The target is an intracellular proteinase inhibitor BsuPI domain-containing protein from Bacteroidota: MLLFSSYTVTAQRGYTEFETEDNMMVMYRWQRATFFKKDSDAVLNLRVTNQNETAVNWTYIVGFYEKGILVYQSEKNQLCFKPGQTRRGGLAGLRFSLEGMKQEDTEKEGFAWDFVTFDVEEVDSCN
The starting design is a nanobody (VHH): QVQLQESGGGLVQPGGSLRLSCAASGFTLSPSNVGWFRQAPGKEREFVAASRLIRGYTNYADSVKGRFTISTDNAKNTVYLQMNSLNSGDTAVYYCAAGYPSSIPLSREDAYDYWGQGTQVTVSS

Computed backbone of the complex, before any changes:
Amino acid sequence: MLLFSSYTVTAQRGYTEFETEDNMMVMYRWQRATFFKKDSDAVLNLRVTNQNETAVNWTYIVGFYEKGILVYQSEKNQLCFKPGQTRRGGLAGLRFSLEGMKQEDTEKEGFAWDFVTFDVEEVDSCN
Amino acid sequence: QVQLQESGGGLVQPGGSLRLSCAASGFTLSPSNVGWFRQAPGKEREFVAASRLIRGYTNYADSVKGRFTISTDNAKNTVYLQMNSLNSGDTAVYYCAAGYPSSIPLSREDAYDYWGQGTQVTVSS
């Protein structure tokens, strides 16, 4: 029996753990933009959980890299999270793609994504 | 050709301090990920500290938090590991690692493309 099965249940639904920074847990997965079209663009989907005991404003920019060169940078985004809140999906601003980049491109050596900006600010409430 | 050259290792008494340096050539550190690993005799190599330099993220092994600090000098294309309050458990060969931006957690060795030769740190009374 392998020793690798200790991850959270939500991590096994095709999401991979990125890293937790400032108590913001980030999970991600790559999906095709159009499920039925294997040659449709790849989409990075984020699932983010605020593990702070307070509400926070999270400011972020996502980048894609090919062999260390930035080839895509998202707009600067900001989301407010209640304590313990998980957000995901396009309405939340947590889907990213580069026109013409396919799923297989995300699997090539030298491809990566990372945050260009990751800033967490405590706030009283999200309202 | 990419090379990582560690320096600053040596013999130090318990409670002492050392600063390790890792100079990179053939590879620009400022948009990269960097890490420090160590291997004590008879043990597997273990994670010590890492940084995603593009945004200043840092992560430390629990055993070194508060005692070790990773930093960089971009003008010298060099990453540092400041080691304070050293104890015998810190005796090991320390390796510098660097890699292109990656989605792999920096505590994993496969997050890095290039490795230095290692420098010996010995903490003895």
Nothing here has been measured: the structures are modelled, and every change in binding reflects how a structure prediction model scores that variant's interface.

The first mutant carries Y57R, a substitution in CDR2 of the binder (residues are numbered sequentially along each chain). It ranks worse than the current lead, which is still the starting design. Y57 hydrogen-bonds to the target's E19 and packs against E19 and E21, two acidic residues on a strand. The model finds no reliable placement for R57. A positive charge facing two acids looks attractive on paper, so the result suggests that charge alone does not replace what the tyrosine offers. Y57 stays.

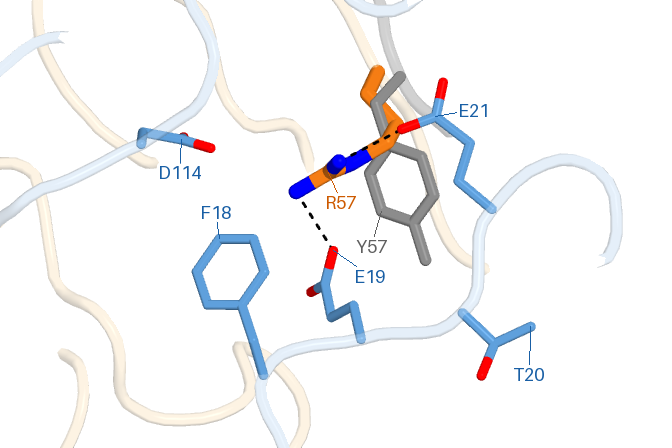
Close-up of Y57R, with the old side chain in gray, the new one in orange and target residues including E19 and E21 in blue. The close-ups each come from a single predicted structure, whose polar contacts are dashed; the text counts only contacts that most of the models share.

The next mutant combines I54V in CDR2 with S103F in CDR3. The modelled interface deteriorates badly. I54 makes only slight contact with Y65 and F115 of the target, while the side chain of S103 hydrogen-bonds to the backbone of W113. Neither V54 nor F103 is placed with confidence. Phenylalanine has no polar group with which to replace the serine's hydrogen bond, which may be part of the loss, but the two substitutions were made together and their shares cannot be separated. The starting design remains the lead.

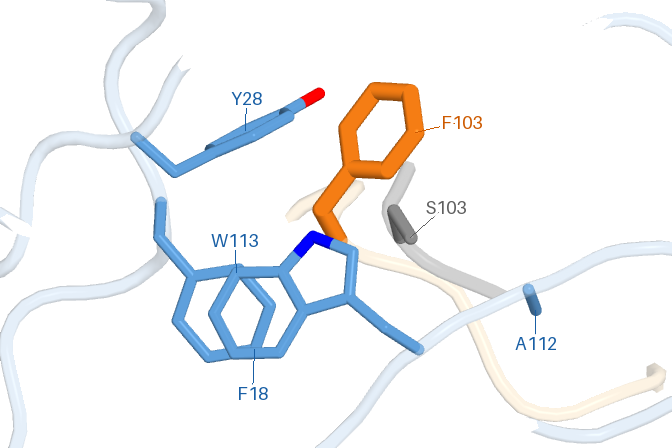
Close-up of S103F, with target residues including F18, Y28 and W113.

R55T is a single substitution in CDR2. It is disfavored by the calculation, and the lead does not change. R55 is a busy residue: it forms salt bridges with the target's E21 and D114, hydrogen-bonds to the backbone of F115, and packs on F115 and F118. T55 has no dependable modelled position. Threonine is shorter and carries no charge, so it cannot form those salt bridges, a likely reason for the drop.

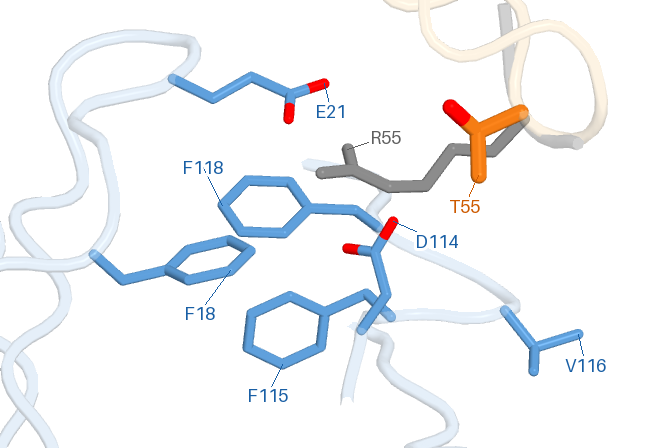
Close-up of R55T, laid onto the earlier design's pose, with target residues including E21, D114 and F115.

R55Q comes paired with L106I in CDR3. The pair ranks far worse than the current lead. Glutamine is polar and fairly long, but neutral, so the salt bridges to E21 and D114 are again out of reach. L106 meets the target through its backbone, which hydrogen-bonds to E19. Neither new residue is confidently placed. The loss of charge at 55 plausibly contributes, though this mutant cannot say how much L106I adds. Both substitutions are dropped.

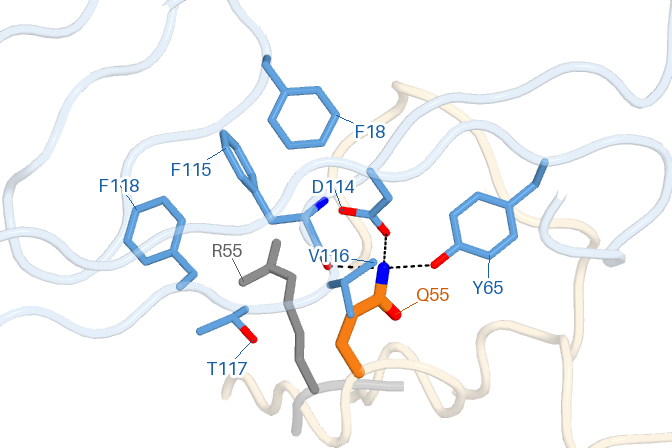
Close-up of R55Q, with target residues including D114, F115 and F118.

Now R55L, which tests a greasy side chain at the same position. It is predicted to destabilize the complex. Leucine might have been expected to suit F115 and F118, the two aromatic residues that R55 packs on, yet the model gives L55 no trustworthy pose. Hydrophobicity does not appear to compensate for the missing charge beside E21 and D114. R55 is kept.

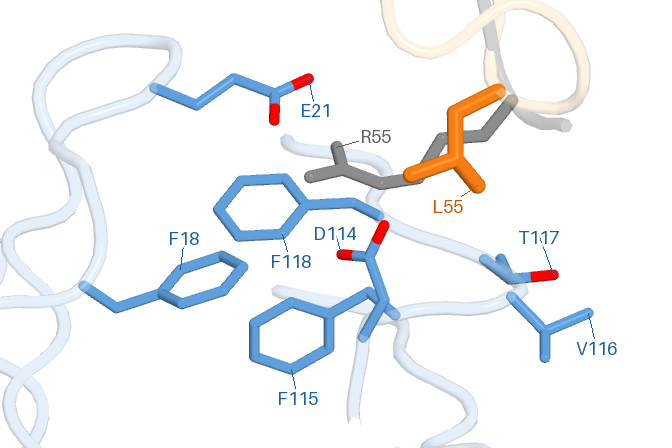
Close-up of R55L, laid onto the earlier design's pose, with target residues including E21, D114, F115 and F118.

Y100L replaces an aromatic residue in CDR3 with a smaller, aliphatic one. The mutant ranks better and becomes the current lead, so L100 is carried forward. Y100 packs on K67 and G68, in a loop of the target, and L100 packs on the same two residues. The one recorded gain lies elsewhere, where the binder's P105 now packs on E19. The contacts at position 100 itself do not explain the improvement; they show only that leucine can hold the same ground without an aromatic ring.

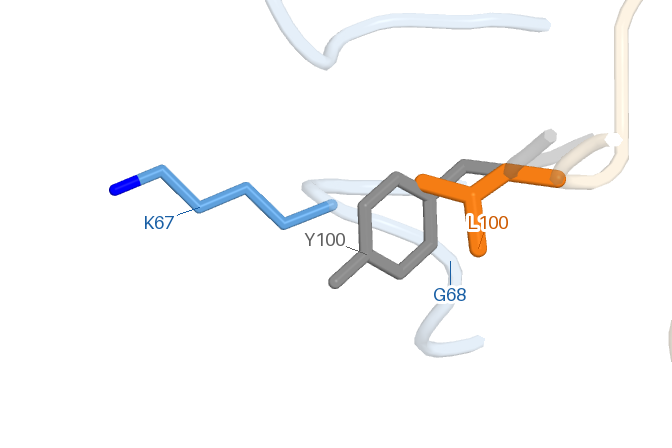
Close-up of Y100L, with target residues K67 and G68.

Y57V returns to CDR2, this time on the lead with L100. It is predicted to be very harmful. In this lead too, Y57 hydrogen-bonds to E19 and packs on E19 and E21, and V57 has no confident position against them. Valine is small and its side chain cannot hydrogen-bond, which fits the loss. Together with Y57R, this suggests that neither charge alone nor a small hydrophobic group stands in for tyrosine here. The lead is unchanged.

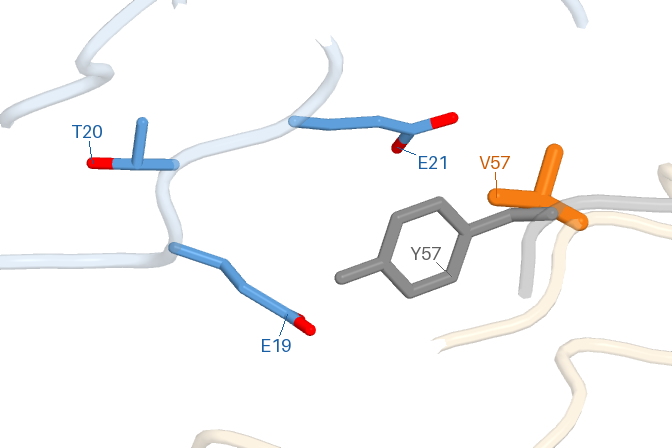
Close-up of Y57V, with target residues E19, T20 and E21.

P101W puts a large aromatic side chain next to L100 in CDR3. The modelled interface deteriorates sharply. P101 packs on the target's Y65, and although one aromatic residue might be expected to welcome another, W101 finds no settled pose. Tryptophan is much bulkier than proline, so the space beside Y65 may be too tight for it. Proline stays in the lead.

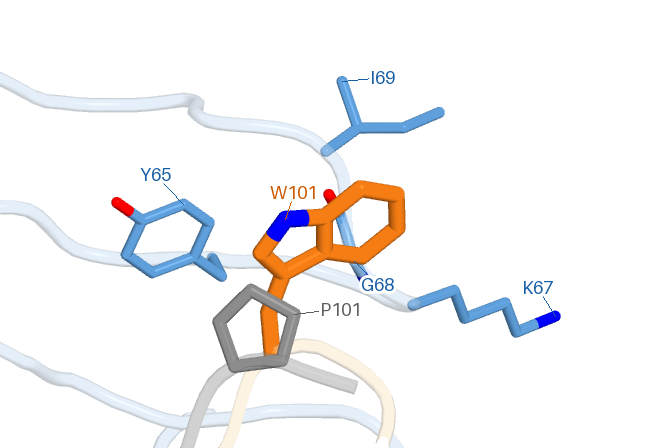
Close-up of P101W, laid onto the earlier design's pose, with target residues including Y65, K67 and G68.

R55N tries a short, neutral, polar side chain in CDR2. It ranks far worse than the current lead. The salt bridges to E21 and D114, the hydrogen bond to the backbone of F115 and the packing on F115 and F118 all belong to R55, and the model supports no clear pose for N55. Asparagine can hydrogen-bond but has no charge to offer the two acids, so the likeliest explanation is the same as for threonine and leucine. Arginine is retained.

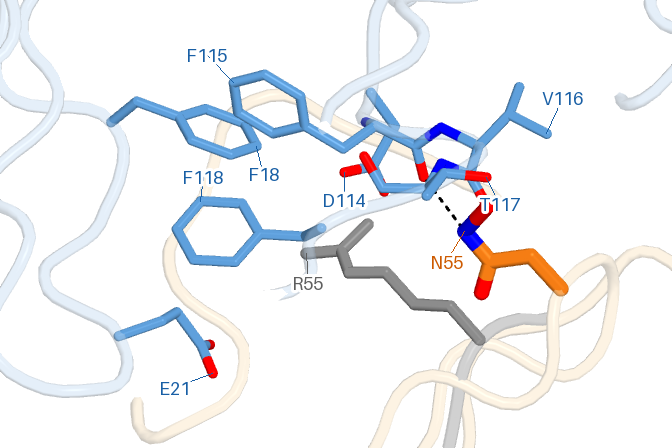
Close-up of R55N, with target residues including E21, D114, F115 and F118.

P101T makes a much gentler change in size than P101W did. Even so, the calculation strongly disfavors it. T101 has no confident placement, and the proline's packing on Y65 is not reliably replaced. Threonine is close to proline in size but more polar, which may suit the aromatic face of Y65 less well. Size alone therefore does not account for both results at this position. P101 remains.

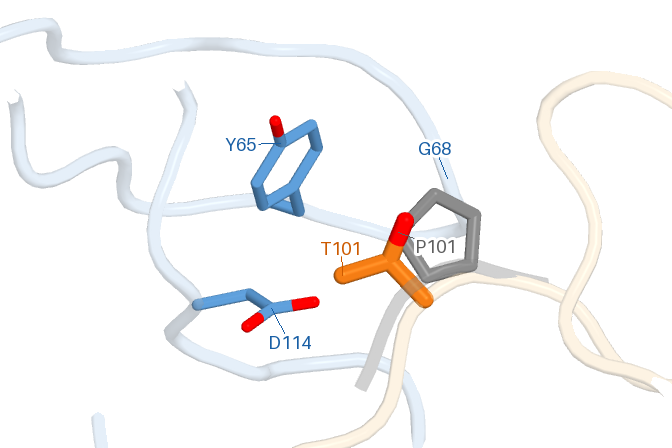
Close-up of P101T, with target residues Y65, G68 and D114.

S103E lengthens a CDR3 side chain and gives it a negative charge. This mutant ranks far better and becomes the current lead. In the previous lead, S103 packs on F18 and W113, hydrogen-bonds to Y28, and pairs backbone to backbone with W113. E103 keeps the packing and the backbone pairing, adds packing on Y28, and its side chain hydrogen-bonds to the backbone of W113. The cost is that the binder's R52 no longer packs on F18. A longer side chain that is still polar can plausibly cover more of this patch while keeping a hydrogen bond. E103 joins L100 in the lead.

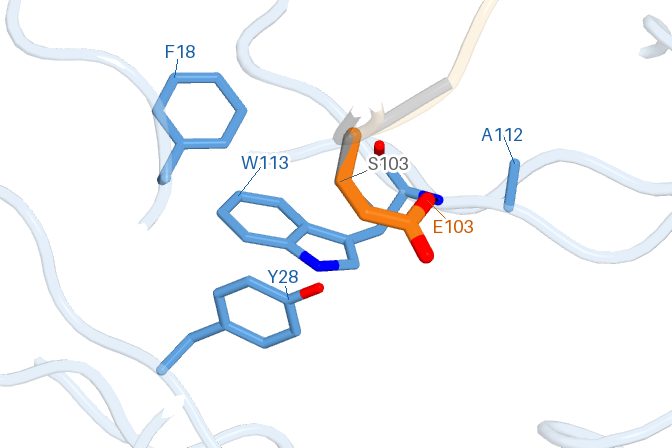
Close-up of S103E, with target residues F18, Y28, A112 and W113.

The next mutant pairs S30P in CDR1 with D110A in CDR3. It ranks better, and both substitutions are carried forward. Neither position has a steady contact with the target, before or after. The changes appear elsewhere: L29 now packs on G68, while R52 and P105 both pack on F18, and R55 gives up packing on V116. These gains accompany the better ranking, but they do not reveal which substitution matters, or whether both do.

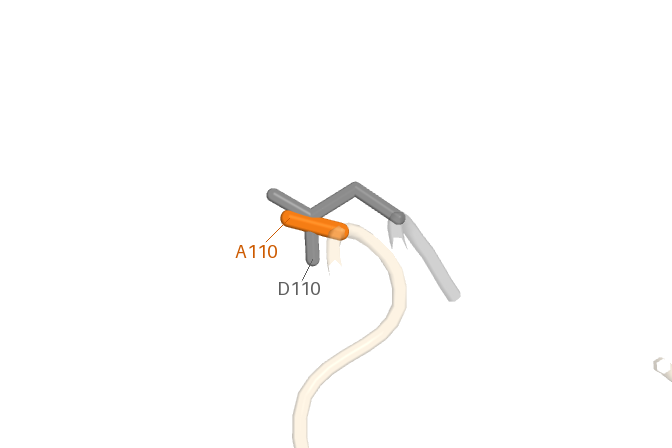
Close-up of D110A, where no target residue is close enough to be drawn.

L29V in CDR1 is combined with E103Y in CDR3. The pair is predicted to destabilize the complex strongly. L29 packs on G68; E103 packs on F18, Y28 and W113, hydrogen-bonds to the backbone of W113 through its side chain, and pairs with W113 backbone to backbone. Neither V29 nor Y103 has a confident pose. Tyrosine is bulkier than glutamate and uncharged, so it may fit this patch poorly, though L29V could share the blame. The lead keeps L29 and E103.

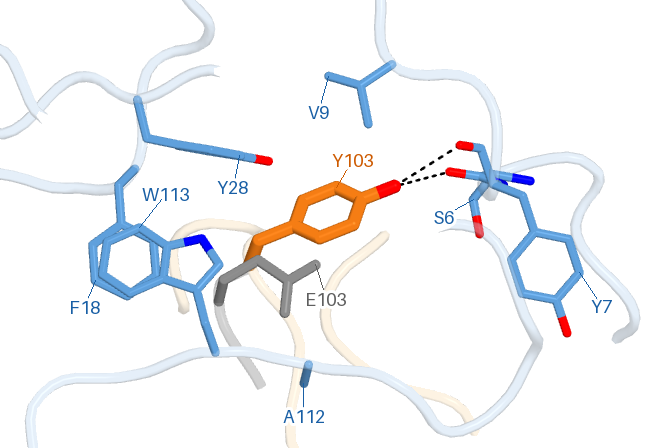
Close-up of E103Y, with target residues including F18, Y28 and W113.

S102I changes the immediate neighbor of E103. It ranks far worse. S102 only grazes the target at F18, A112, W113 and D114, and I102 does little more. The larger shifts are around it: E103 loses its packing on F18 and its backbone pairing with W113, and P105 loses F18 as well. In exchange, E103 packs on A112 and forms a backbone hydrogen bond to Y28, and R52 packs on E19. One inference is that the bulkier isoleucine disturbs how this stretch of CDR3 sits. S102 stays.

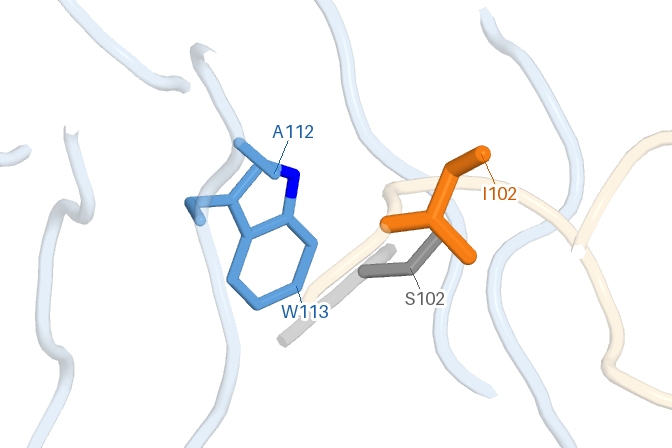
Close-up of S102I, with target residues A112 and W113.

R52F in CDR2 and P105Y in CDR3 are made together. The modelled interface becomes far worse. R52 forms salt bridges with E19 and D114 and packs on F18 and D114; P105 packs on F18 and E19. Neither aromatic replacement is placed with any certainty. Phenylalanine cannot form the salt bridges, which probably hurts, but the effect of P105Y is not isolated. The lead stands.

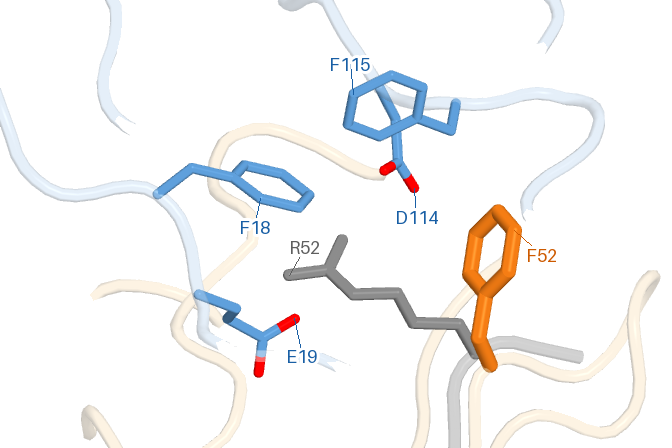
Close-up of R52F, laid onto the earlier design's pose, with target residues including F18, E19 and D114.

P105R tests that CDR3 position alone. It ranks worse, despite some attractive new contacts. R105 packs on E17 and E19 and forms a salt bridge with E17. However, the packing of P105 on F18 is gone, R52 no longer packs on F18, and the binder's R108 loses its own salt bridge with E17. The new charge pair seems to replace an existing one rather than add to it. P105 is kept.

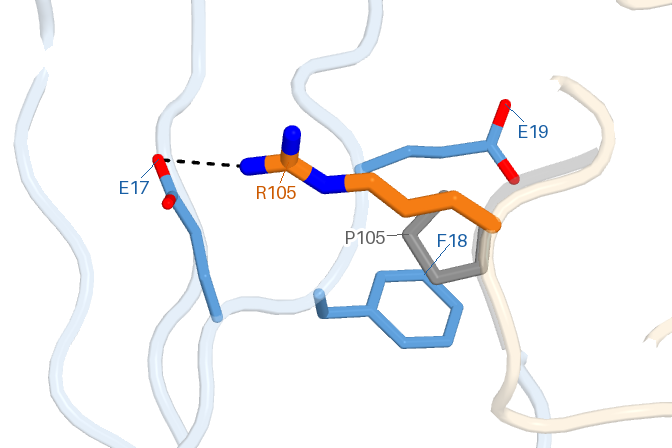
Close-up of P105R, with target residues E17, F18 and E19.

R52Y and Y57N change two CDR2 residues at once. The calculation disfavors the pair by a wide margin. R52 supplies salt bridges to E19 and D114 and packing on F18 and D114, while Y57 packs on E19 and E21. Neither Y52 nor N57 has a reliable pose. Losing the positive charge at 52 and the aromatic ring at 57 could both matter, and this mutant does not separate them. The lead is unchanged.

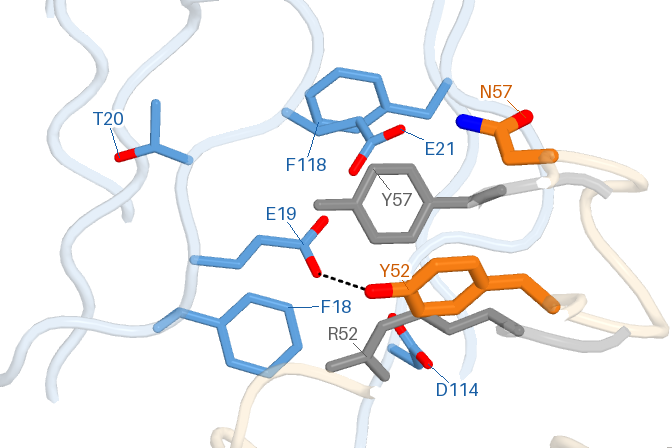
Close-up of R52Y and Y57N, with target residues including F18, E19, E21 and D114.

The best design overall is therefore the lead with Y100L, S103E, S30P and D110A, predicted to be far better than the start: QVQLQESGGGLVQPGGSLRLSCAASGFTLPPSNVGWFRQAPGKEREFVAASRLIRGYTNYADSVKGRFTISTDNAKNTVYLQMNSLNSGDTAVYYCAAGLPSEIPLSREAAYDYWGQGTQVTVSS

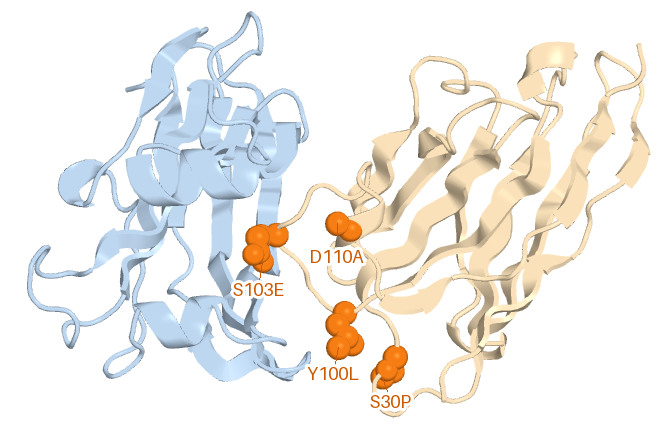
The whole final complex, with the target in pale blue, the binder in pale orange and the side chains that differ from the start as orange spheres.

What does this target want from a binder? The predictions favor positive charge opposite its acidic residues. R55, facing E21 and D114, is the clearest case: threonine, leucine and asparagine each cost on their own, and glutamine failed alongside L106I. R52, facing E19 and D114, looks similar, but its aromatic replacements were only tried in pairs. R108 adds a salt bridge with E17.

Charge is not a universal answer, though. Position 57 favors tyrosine against E19 and E21, over both arginine and valine. Position 101 favors proline against Y65, over both tryptophan and threonine. Position 105 favors proline near F18 and E19 over arginine, while tyrosine there was only tested beside R52F. Position 100 favors leucine over tyrosine against K67 and G68.

At position 103, beside F18, Y28 and W113, the predictions favor glutamate over serine. Aromatic residues there appeared only in losing pairs, so caution is wiser than a firm rule. Its neighbor S102 is best left small, since isoleucine there came with lost contacts nearby. L106 contributes a backbone hydrogen bond to E19, and L29 packs on G68; changes to either were never tested alone. S30P and D110A helped as a pair without touching the target, a reminder that contacts do not explain every predicted gain.